Biochemist: The target is the exodeoxyribonuclease 7 small subunit, with this sequence: MSASETRDPAALSYEEARDELIQVVSRLEQGGTTLEESLQLWERGEVLAARCEEWLIGARQRLESARQGSGAVDTTATGQGADA

The starting minibinder has this sequence: SEVMKLKRNLKKLLKIIKGFMKDAGNKNKKVLDMIAFIEKLRKEMPDEDAEAAIRILILYSQALHAALKNLADAAGTKEAPEYLAAFEKVINQ

Predicted structure:
């Protein structure tokens, strides 16, 4: 097996990003990290979170396409939530 | 909704760590940057229950917890245990 594990977070699949995010959370919850280590874990977790958020947007787009099978209707999920 | 509950709790957690930092006079820029990012992302995250959204909100809660533990330990103030206890009460709900 080729053993290069150093990959850009942007190259991760959703499942890979999710699994690493779970590990980052577990390390933070376990305790015993210094502030610097906690911030490094946070930074990694932030990148993984952004990756997961991109997949969320992609899943919404696929759902819209599947709704009609052709995309002939522009029924966007414009949730105008009244946030006060 | 689980996402809405987590967002409500996260708002409380942010208030607690910000209050601690103000009371302790702590202006650590990396922690403040983390807090600002989390506040922005929380506002912009949709309210829909998605597994990814739930995991992201849990990450933010745990990152704030780890930061607060470290800042409280370094500060050594008499008020630090109260902030940490309040934080842990919210995060364990």
């Amino acid at each position: 097996m080729s053993a290069s594990e150093t990959r850009d977070p942007a190259a991760l699949s959703y499942e890979e990003a999710r699994d690493e995010l779970i590990q980052v959370v577990s390390r933070l919850e376990q305790g015993g990290t210094t502030l610097e280590e906690s911030l490094q874990l946070w930074e990694r977790g932030e990148v993984l979170a952004a990756r997961c958020e991109e997949w969320l947007i992609g899943a919404r787009q696929r759902l819209e396409s599947a709704r009609q099978g052709s995309g002939a209707v522009d029924t966007t999920a414009t949730g105008q939530g009244a946030d006060a | 909704s689980e996402v809405m509950k987590l967002k409500r709790n996260l708002k409380k957690l942010l208030k607690i760590i910000k209050g601690f930092m103000k009371d302790a006079g702590n202006k650590n820029k990396k922690v403040l940057d983390m807090i600002a990012f989390i506040e922005k992302l929380r506002k912009e995250m949709p309210d829909e229950d998605a597994e990814a959204a739930i995991r992201i909100l849990i990450l933010y809660s745990q990152a704030l917890h780890a930061a607060l533990k470290n800042l409280a330990d370094a500060a050594g103030t008499k008020e630090a245990p109260e902030y940490l206890a309040a934080f842990e009460k919210v995060i364990n709900q």

Structural biologist: All the structures and binding effects here come from computation, not measurement.

Biochemist: Tell me whether the A66I variant gains or loses affinity for the target.

Structural biologist: It is predicted to lose a great deal. Ala66, on the binder's third helix, only grazes target Leu28 and Ser38, and with isoleucine the binder has no reliable placement. A side chain that branches so close to the backbone may fit poorly here. The starting design remains our baseline, the best design so far.

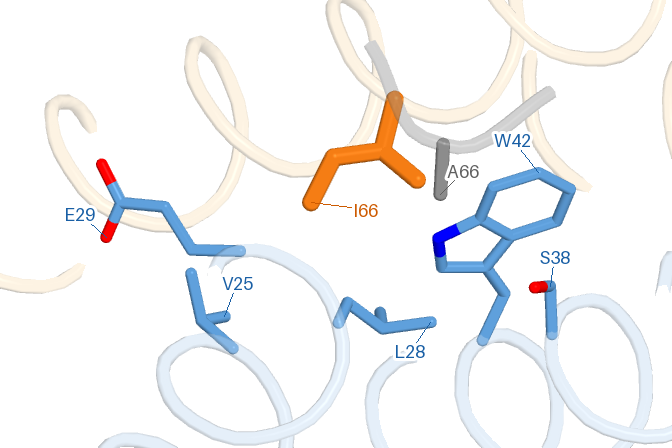
A66I is shown with the old side chain in gray, the new one in orange, and target residues, including Leu28 and Ser38, in blue. Dashes in these pictures mark polar contacts in a single prediction; only those that persist from model to model count as bonds in the text.

Biochemist: How does N70Q compare with the baseline in affinity?

Structural biologist: It falls short in the prediction and is set aside. Binder Asn70, on helix 3, hydrogen-bonds to target Ser38 and the backbone of Thr33 and Leu35, while resting against Thr34 and Leu35. Glutamine's extra methylene probably carries the amide out of register with those partners, though the variant's structure is too uncertain to confirm that.

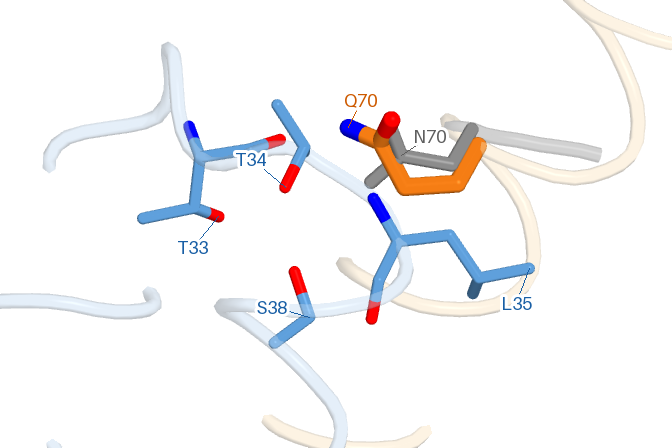
N70Q is overlaid on the earlier design's pose, beside target Thr33, Thr34, Leu35 and Ser38.

Biochemist: Is N28M+Q62Y a gain-of-affinity pair?

Structural biologist: No, it sharply reduces predicted affinity, so neither replacement is kept. In the baseline, binder loop residue Asn28 brushes target Leu35, and Gln62 on helix 3 lies against target Glu29. The variant yields no dependable complex, and I cannot divide the blame between the two changes.

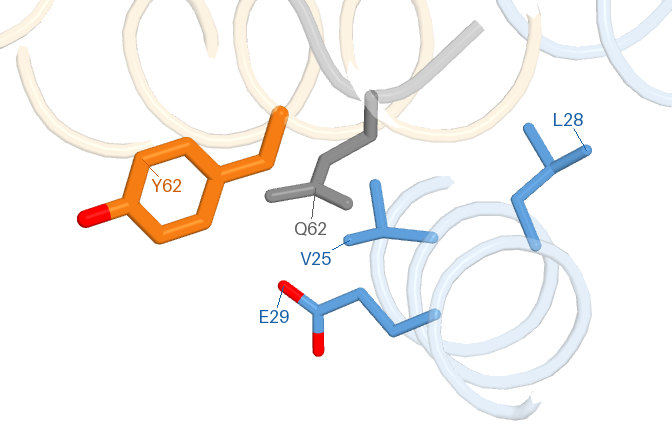
Q62Y is shown with target Val25, Leu28 and Glu29.

Biochemist: Is binding lost with F37H?

Structural biologist: No, modelled binding improves. Phe37, on binder helix 2, sits against target Trp42 and Glu46. Histidine keeps a ring against the tryptophan and adds a hydrogen bond to the glutamate, which plausibly suits a patch that is part aromatic and part acidic. Binder Met34 also picks up contact with target Leu39. This variant becomes the baseline.

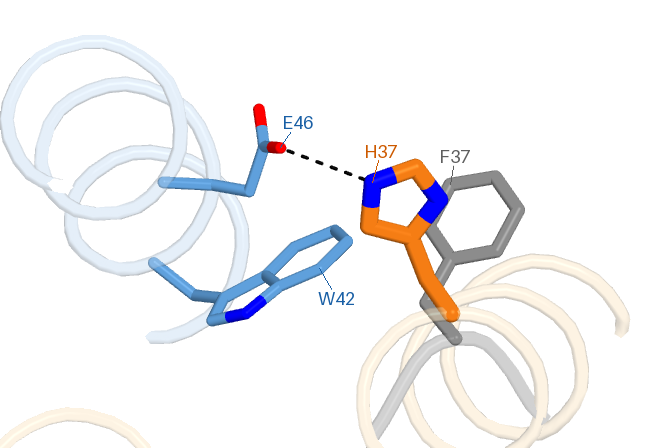
F37H is shown with target Trp42 and Glu46.

Biochemist: Is the interaction likely to be reinforced by M34R?

Structural biologist: No, it is expected to be badly undermined. Met34, on binder helix 2, lies across target Leu39 and Trp42, whereas the arginine variant finds no convincing binding arrangement. I infer that a charged group is costly to bury against this hydrophobic patch. Methionine stays.

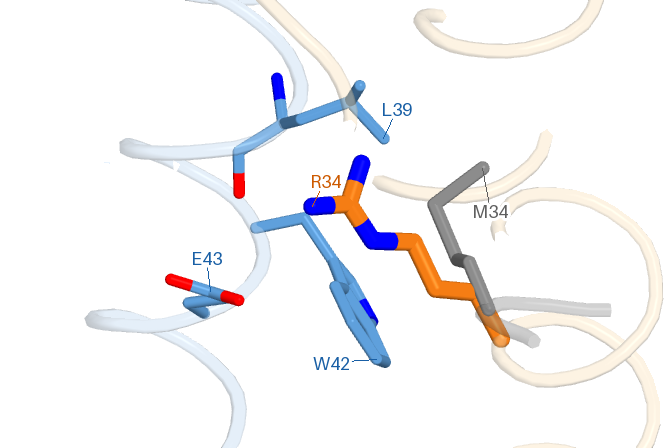
M34R is overlaid on the earlier design's pose, near target Leu39, Trp42 and Glu43.

Biochemist: Tell me whether A52L gains or loses affinity.

Structural biologist: It gains predicted affinity by a wide margin. Ala52, early in binder helix 3, touches target Tyr14 and Leu56. Leucine instead meets target Cys52 and Glu53, and binder Ile38 comes against target Trp42. The larger hydrophobic side chain probably fills space that a methyl group cannot reach. A52L joins F37H in the baseline.

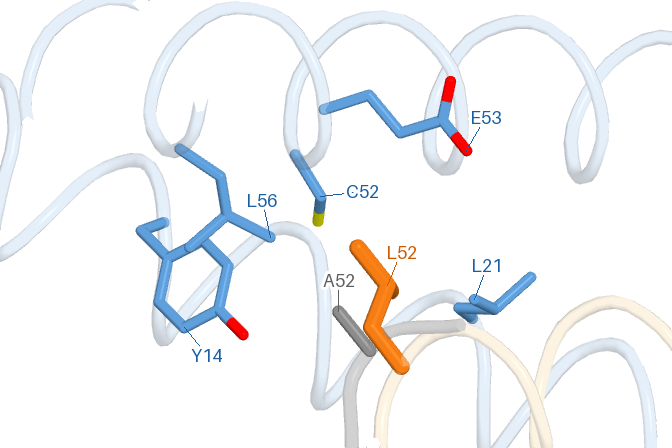
A52L is shown among target Tyr14, Cys52, Glu53 and Leu56.

Biochemist: I would like to know how A63L compares with that baseline.

Structural biologist: Its computed affinity falls far short, and we keep alanine. Binder Ala63, on helix 3, sits directly against target Trp42. With leucine, no trustworthy pose emerges. The chains may approach so closely here that extra bulk pushes them apart.

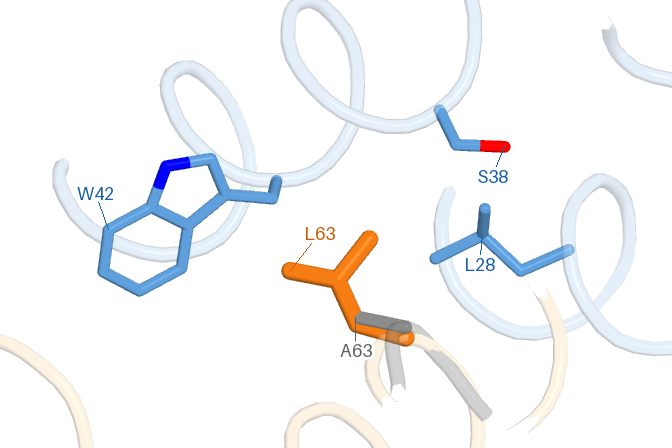
A63L is shown with target Leu28, Ser38 and Trp42.

Biochemist: Does L41P+Y60W bring a gain in affinity?

Structural biologist: Yes, predicted affinity improves, and both replacements carry forward. On binder helix 3, Tyr60 leans on target Trp42, while Trp60 lies against target Glu46 and hydrogen-bonds to it, as an indole NH can. In a binder loop, Leu41 skims that glutamate, but Pro41 makes no lasting target contact.

Elsewhere, binder Asp49 gains contact with target Leu56 and binder Leu59 with target Trp42, while binder Ile38 and Ile56 lose their packing against target Trp42 and Glu53, respectively. The new hydrogen bond is an appealing explanation, but proline could also help by stiffening the loop, and this step doesn't separate them.

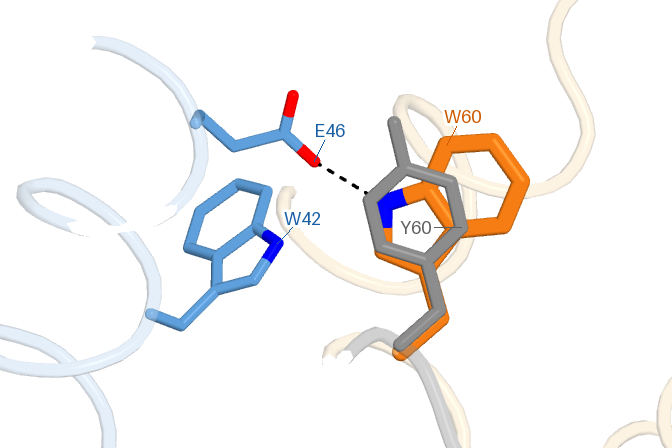
Y60W is shown with target Trp42 and Glu46.

Biochemist: Is binding lost with H37R+I58Q?

Structural biologist: No, it is predicted to be roughly preserved. Binder His37 now rests against target Trp42 and Glu46; arginine keeps only the tryptophan contact and forms no salt bridge. On binder helix 3, Ile58 lightly touches target Val25 and Glu29, and glutamine grazes just the valine. With no clear advantage, the baseline stands.

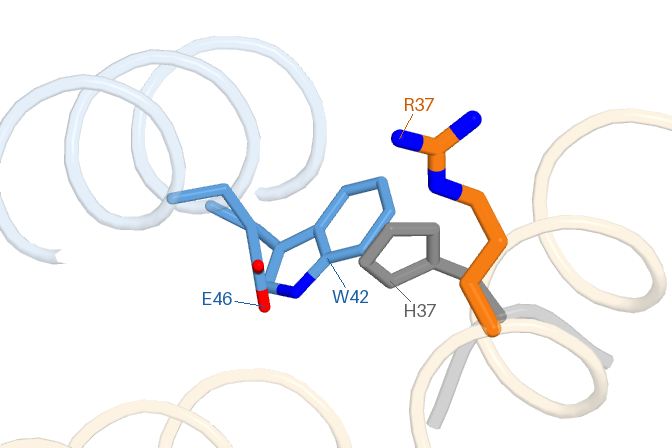
H37R is shown beside target Trp42 and Glu46.

Biochemist: Is A67S likely to reinforce the interaction?

Structural biologist: No, the prediction leaves it about as it is. Ala67, on binder helix 3, just reaches target Leu35. Serine brushes both Leu35 and Leu39, and binder Val31 gains packing against the latter. These small adjustments seem to count for little, and the replacement isn't kept.

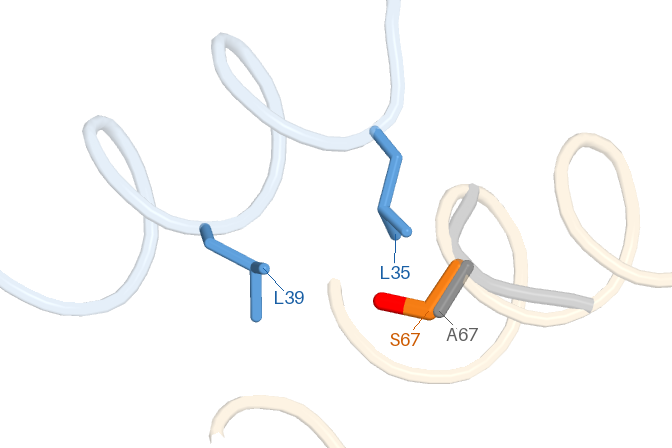
A67S is shown with target Leu35 and Leu39.

Biochemist: Tell me whether I38T+Q62M gains or loses affinity.

Structural biologist: It loses heavily in the calculation, so both are dropped. In the baseline, Ile38 on binder helix 2 has only glancing contact with target Trp42, and binder Gln62 lies against target Leu28 and Glu29. The variant cannot be placed with confidence. Threonine might weaken the binder's helix or core, or methionine might suit the acidic neighbour poorly, but neither change is tested alone.

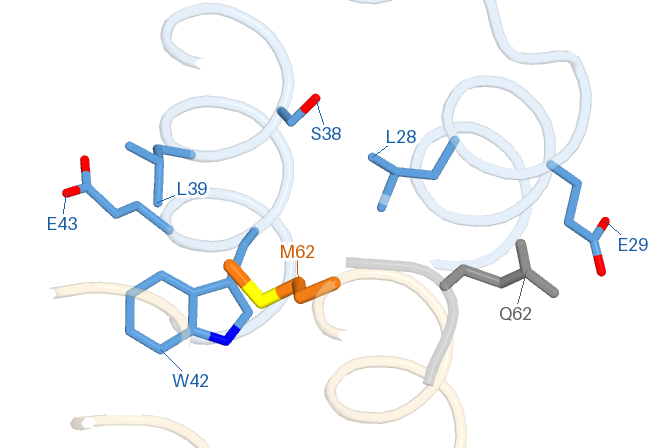
Q62M is overlaid on the earlier design's pose, with target residues including Leu28, Glu29 and Trp42.

Biochemist: How does E51D measure up against the baseline?

Structural biologist: It matches it closely in predicted affinity. Glu51, near the start of binder helix 3, forms a salt bridge with target Arg18 in the starting design but has no persistent target contact in the current baseline. The shorter aspartate keeps the charge and only skims that arginine. We stay with glutamate.

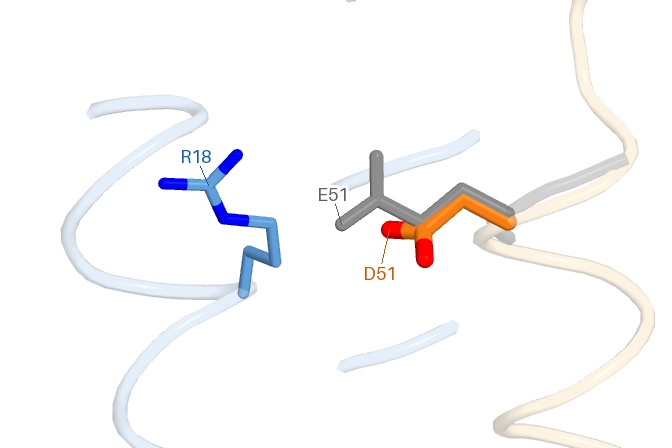
E51D is shown with target Arg18.

Biochemist: Is A66F a gain-of-affinity replacement?

Structural biologist: No, it reduces computed affinity. Binder Ala66 lightly touches target Leu28, Thr33 and Ser38. Phenylalanine presses against target Leu28 and Gly31, but binder Asp49 loses its contact with target Leu56. Bulk here may disturb the fit farther along the interface. Since isoleucine also fares poorly, a small residue seems preferable, and alanine stays.

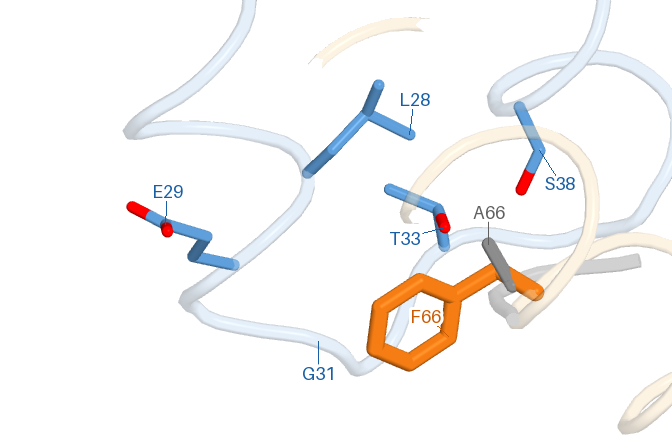
A66F is shown among target Leu28, Gly31, Thr33 and Ser38.

Biochemist: Is binding lost with H37K+L59F?

Structural biologist: No, modelled binding holds about level. Like histidine, binder Lys37 touches target Trp42, and it forms a salt bridge with target Glu46. On binder helix 3, Leu59 contacts target Val25, Trp42 and Gly45; phenylalanine keeps those and extends to Leu21, Val24, Leu28 and Glu46.

Binder Ile38 and Trp60 also gain packing against target Trp42, as does binder Ile56 against target Glu53. However, binder Val31 and Met34 let go of target Leu35 and Leu39, respectively. The gains and losses may cancel, so broader contact need not mean a better design. The baseline is unchanged.

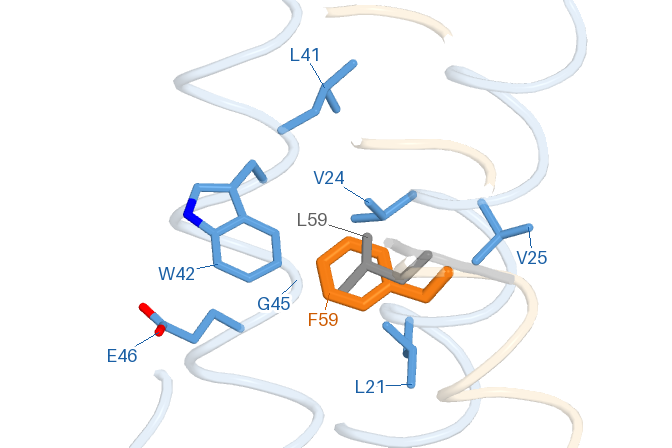
L59F is shown among target Leu21, Val24, Val25, Trp42, Gly45 and Glu46.

Biochemist: Is the interaction likely to be reinforced by R55D?

Structural biologist: No, it is predicted to be severely weakened. Arg55, on binder helix 3, lies against target Ile22, whereas aspartate scarcely reaches target Arg18. The whole binder shifts: its Ile17, Met21 and Ile38 move onto target Trp42, while its His37, Asp49 and Leu52 lose their packing against target Trp42, Leu56 and Cys52, respectively. Arginine's long aliphatic stem may help hold the alignment, although length and charge change together here. We retain Arg55.

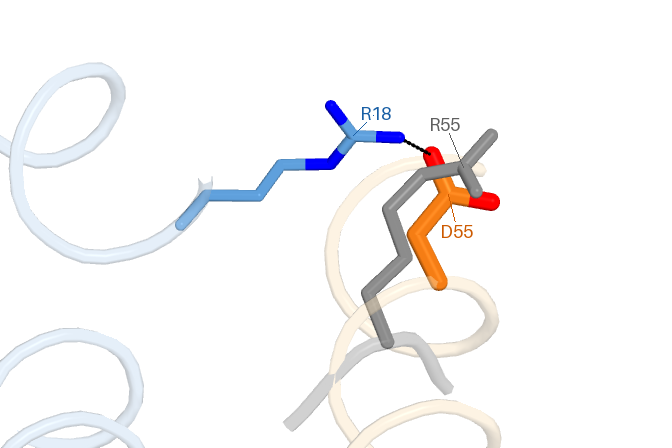
R55D is shown near target Arg18, with the old binder overlaid on the new pose.

Biochemist: Does A53P+Q62R gain or lose affinity?

Structural biologist: Neither; expected affinity is essentially unchanged. Binder position 53, on helix 3, makes no stable target contact as alanine or proline. Binder Gln62 touches target Leu28 and Glu29, while arginine gives up the leucine and adds a salt bridge to the glutamate. That bridge may be worth little, or a proline within the helix may offset it. Neither replacement is adopted.

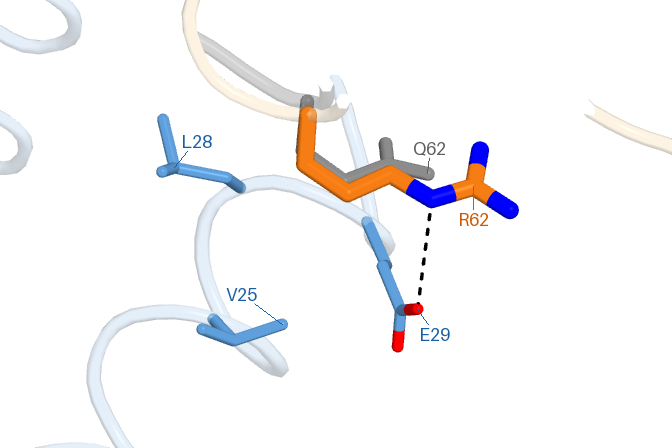
Q62R is shown with target Val25, Leu28 and Glu29.

Biochemist: How does I58K compare with the baseline in affinity?

Structural biologist: The two are predicted to be closely matched, so isoleucine stays. Binder Ile58 brushes target Val25 and Glu29; lysine only brushes the valine and doesn't pair with the glutamate. Together with the earlier glutamine variant, this suggests a tolerant position at the rim of the interface.

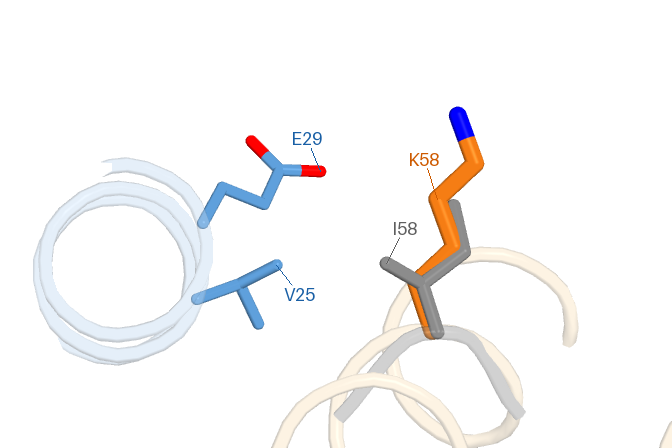
I58K is shown with target Val25 and Glu29.

Biochemist: Which design comes out best overall?

Structural biologist: The one carrying F37H+L41P+A52L+Y60W. It is predicted to bind far better than the starting design, and its interface is modelled with confidence.

Its sequence is: SEVMKLKRNLKKLLKIIKGFMKDAGNKNKKVLDMIAHIEKPRKEMPDEDAELAIRILILWSQALHAALKNLADAAGTKEAPEYLAAFEKVINQ

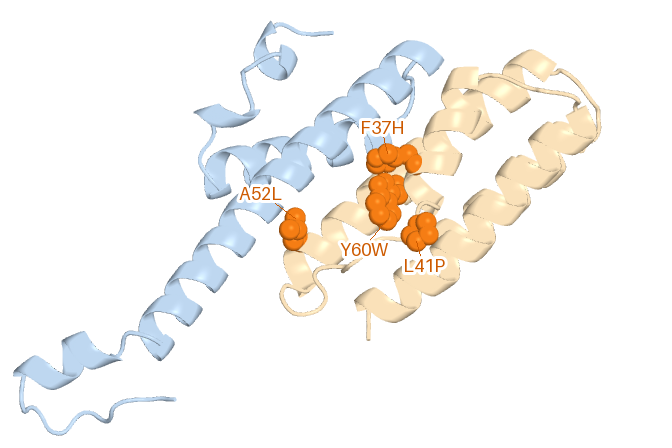
The whole final complex is shown with the target in pale blue, the binder in pale orange, and the side chains that differ from the start as orange spheres.

Biochemist: So what does this target want from a binder?

Structural biologist: The predictions favor a close hydrophobic fit from binder helices 2 and 3 around target Trp42, supplied by binder Met34, Leu59 and the small Ala63. Next to that, they favor rings that can also donate hydrogen bonds near target Glu46: histidine at binder position 37 and tryptophan at 60, though the latter is only assessed together with Pro41. Toward one end, they favor leucine over alanine at binder position 52, against target Cys52 and Glu53. At the other, they favor the short amide of binder Asn70, which reaches the backbone of target Thr33 and Leu35. The long side chain of binder Arg55 appears worth keeping against target Ile22.

On the binder, the predictions argue against bulk at 63 or 66, arginine at 34, aspartate at 55 and a longer amide at 70. Tyrosine and methionine at 62 deserve caution, although each appears only in a pair. Positions 51, 58 and 67 tolerate the replacements tried, and the variants that add salt bridges bring no clear predicted gain.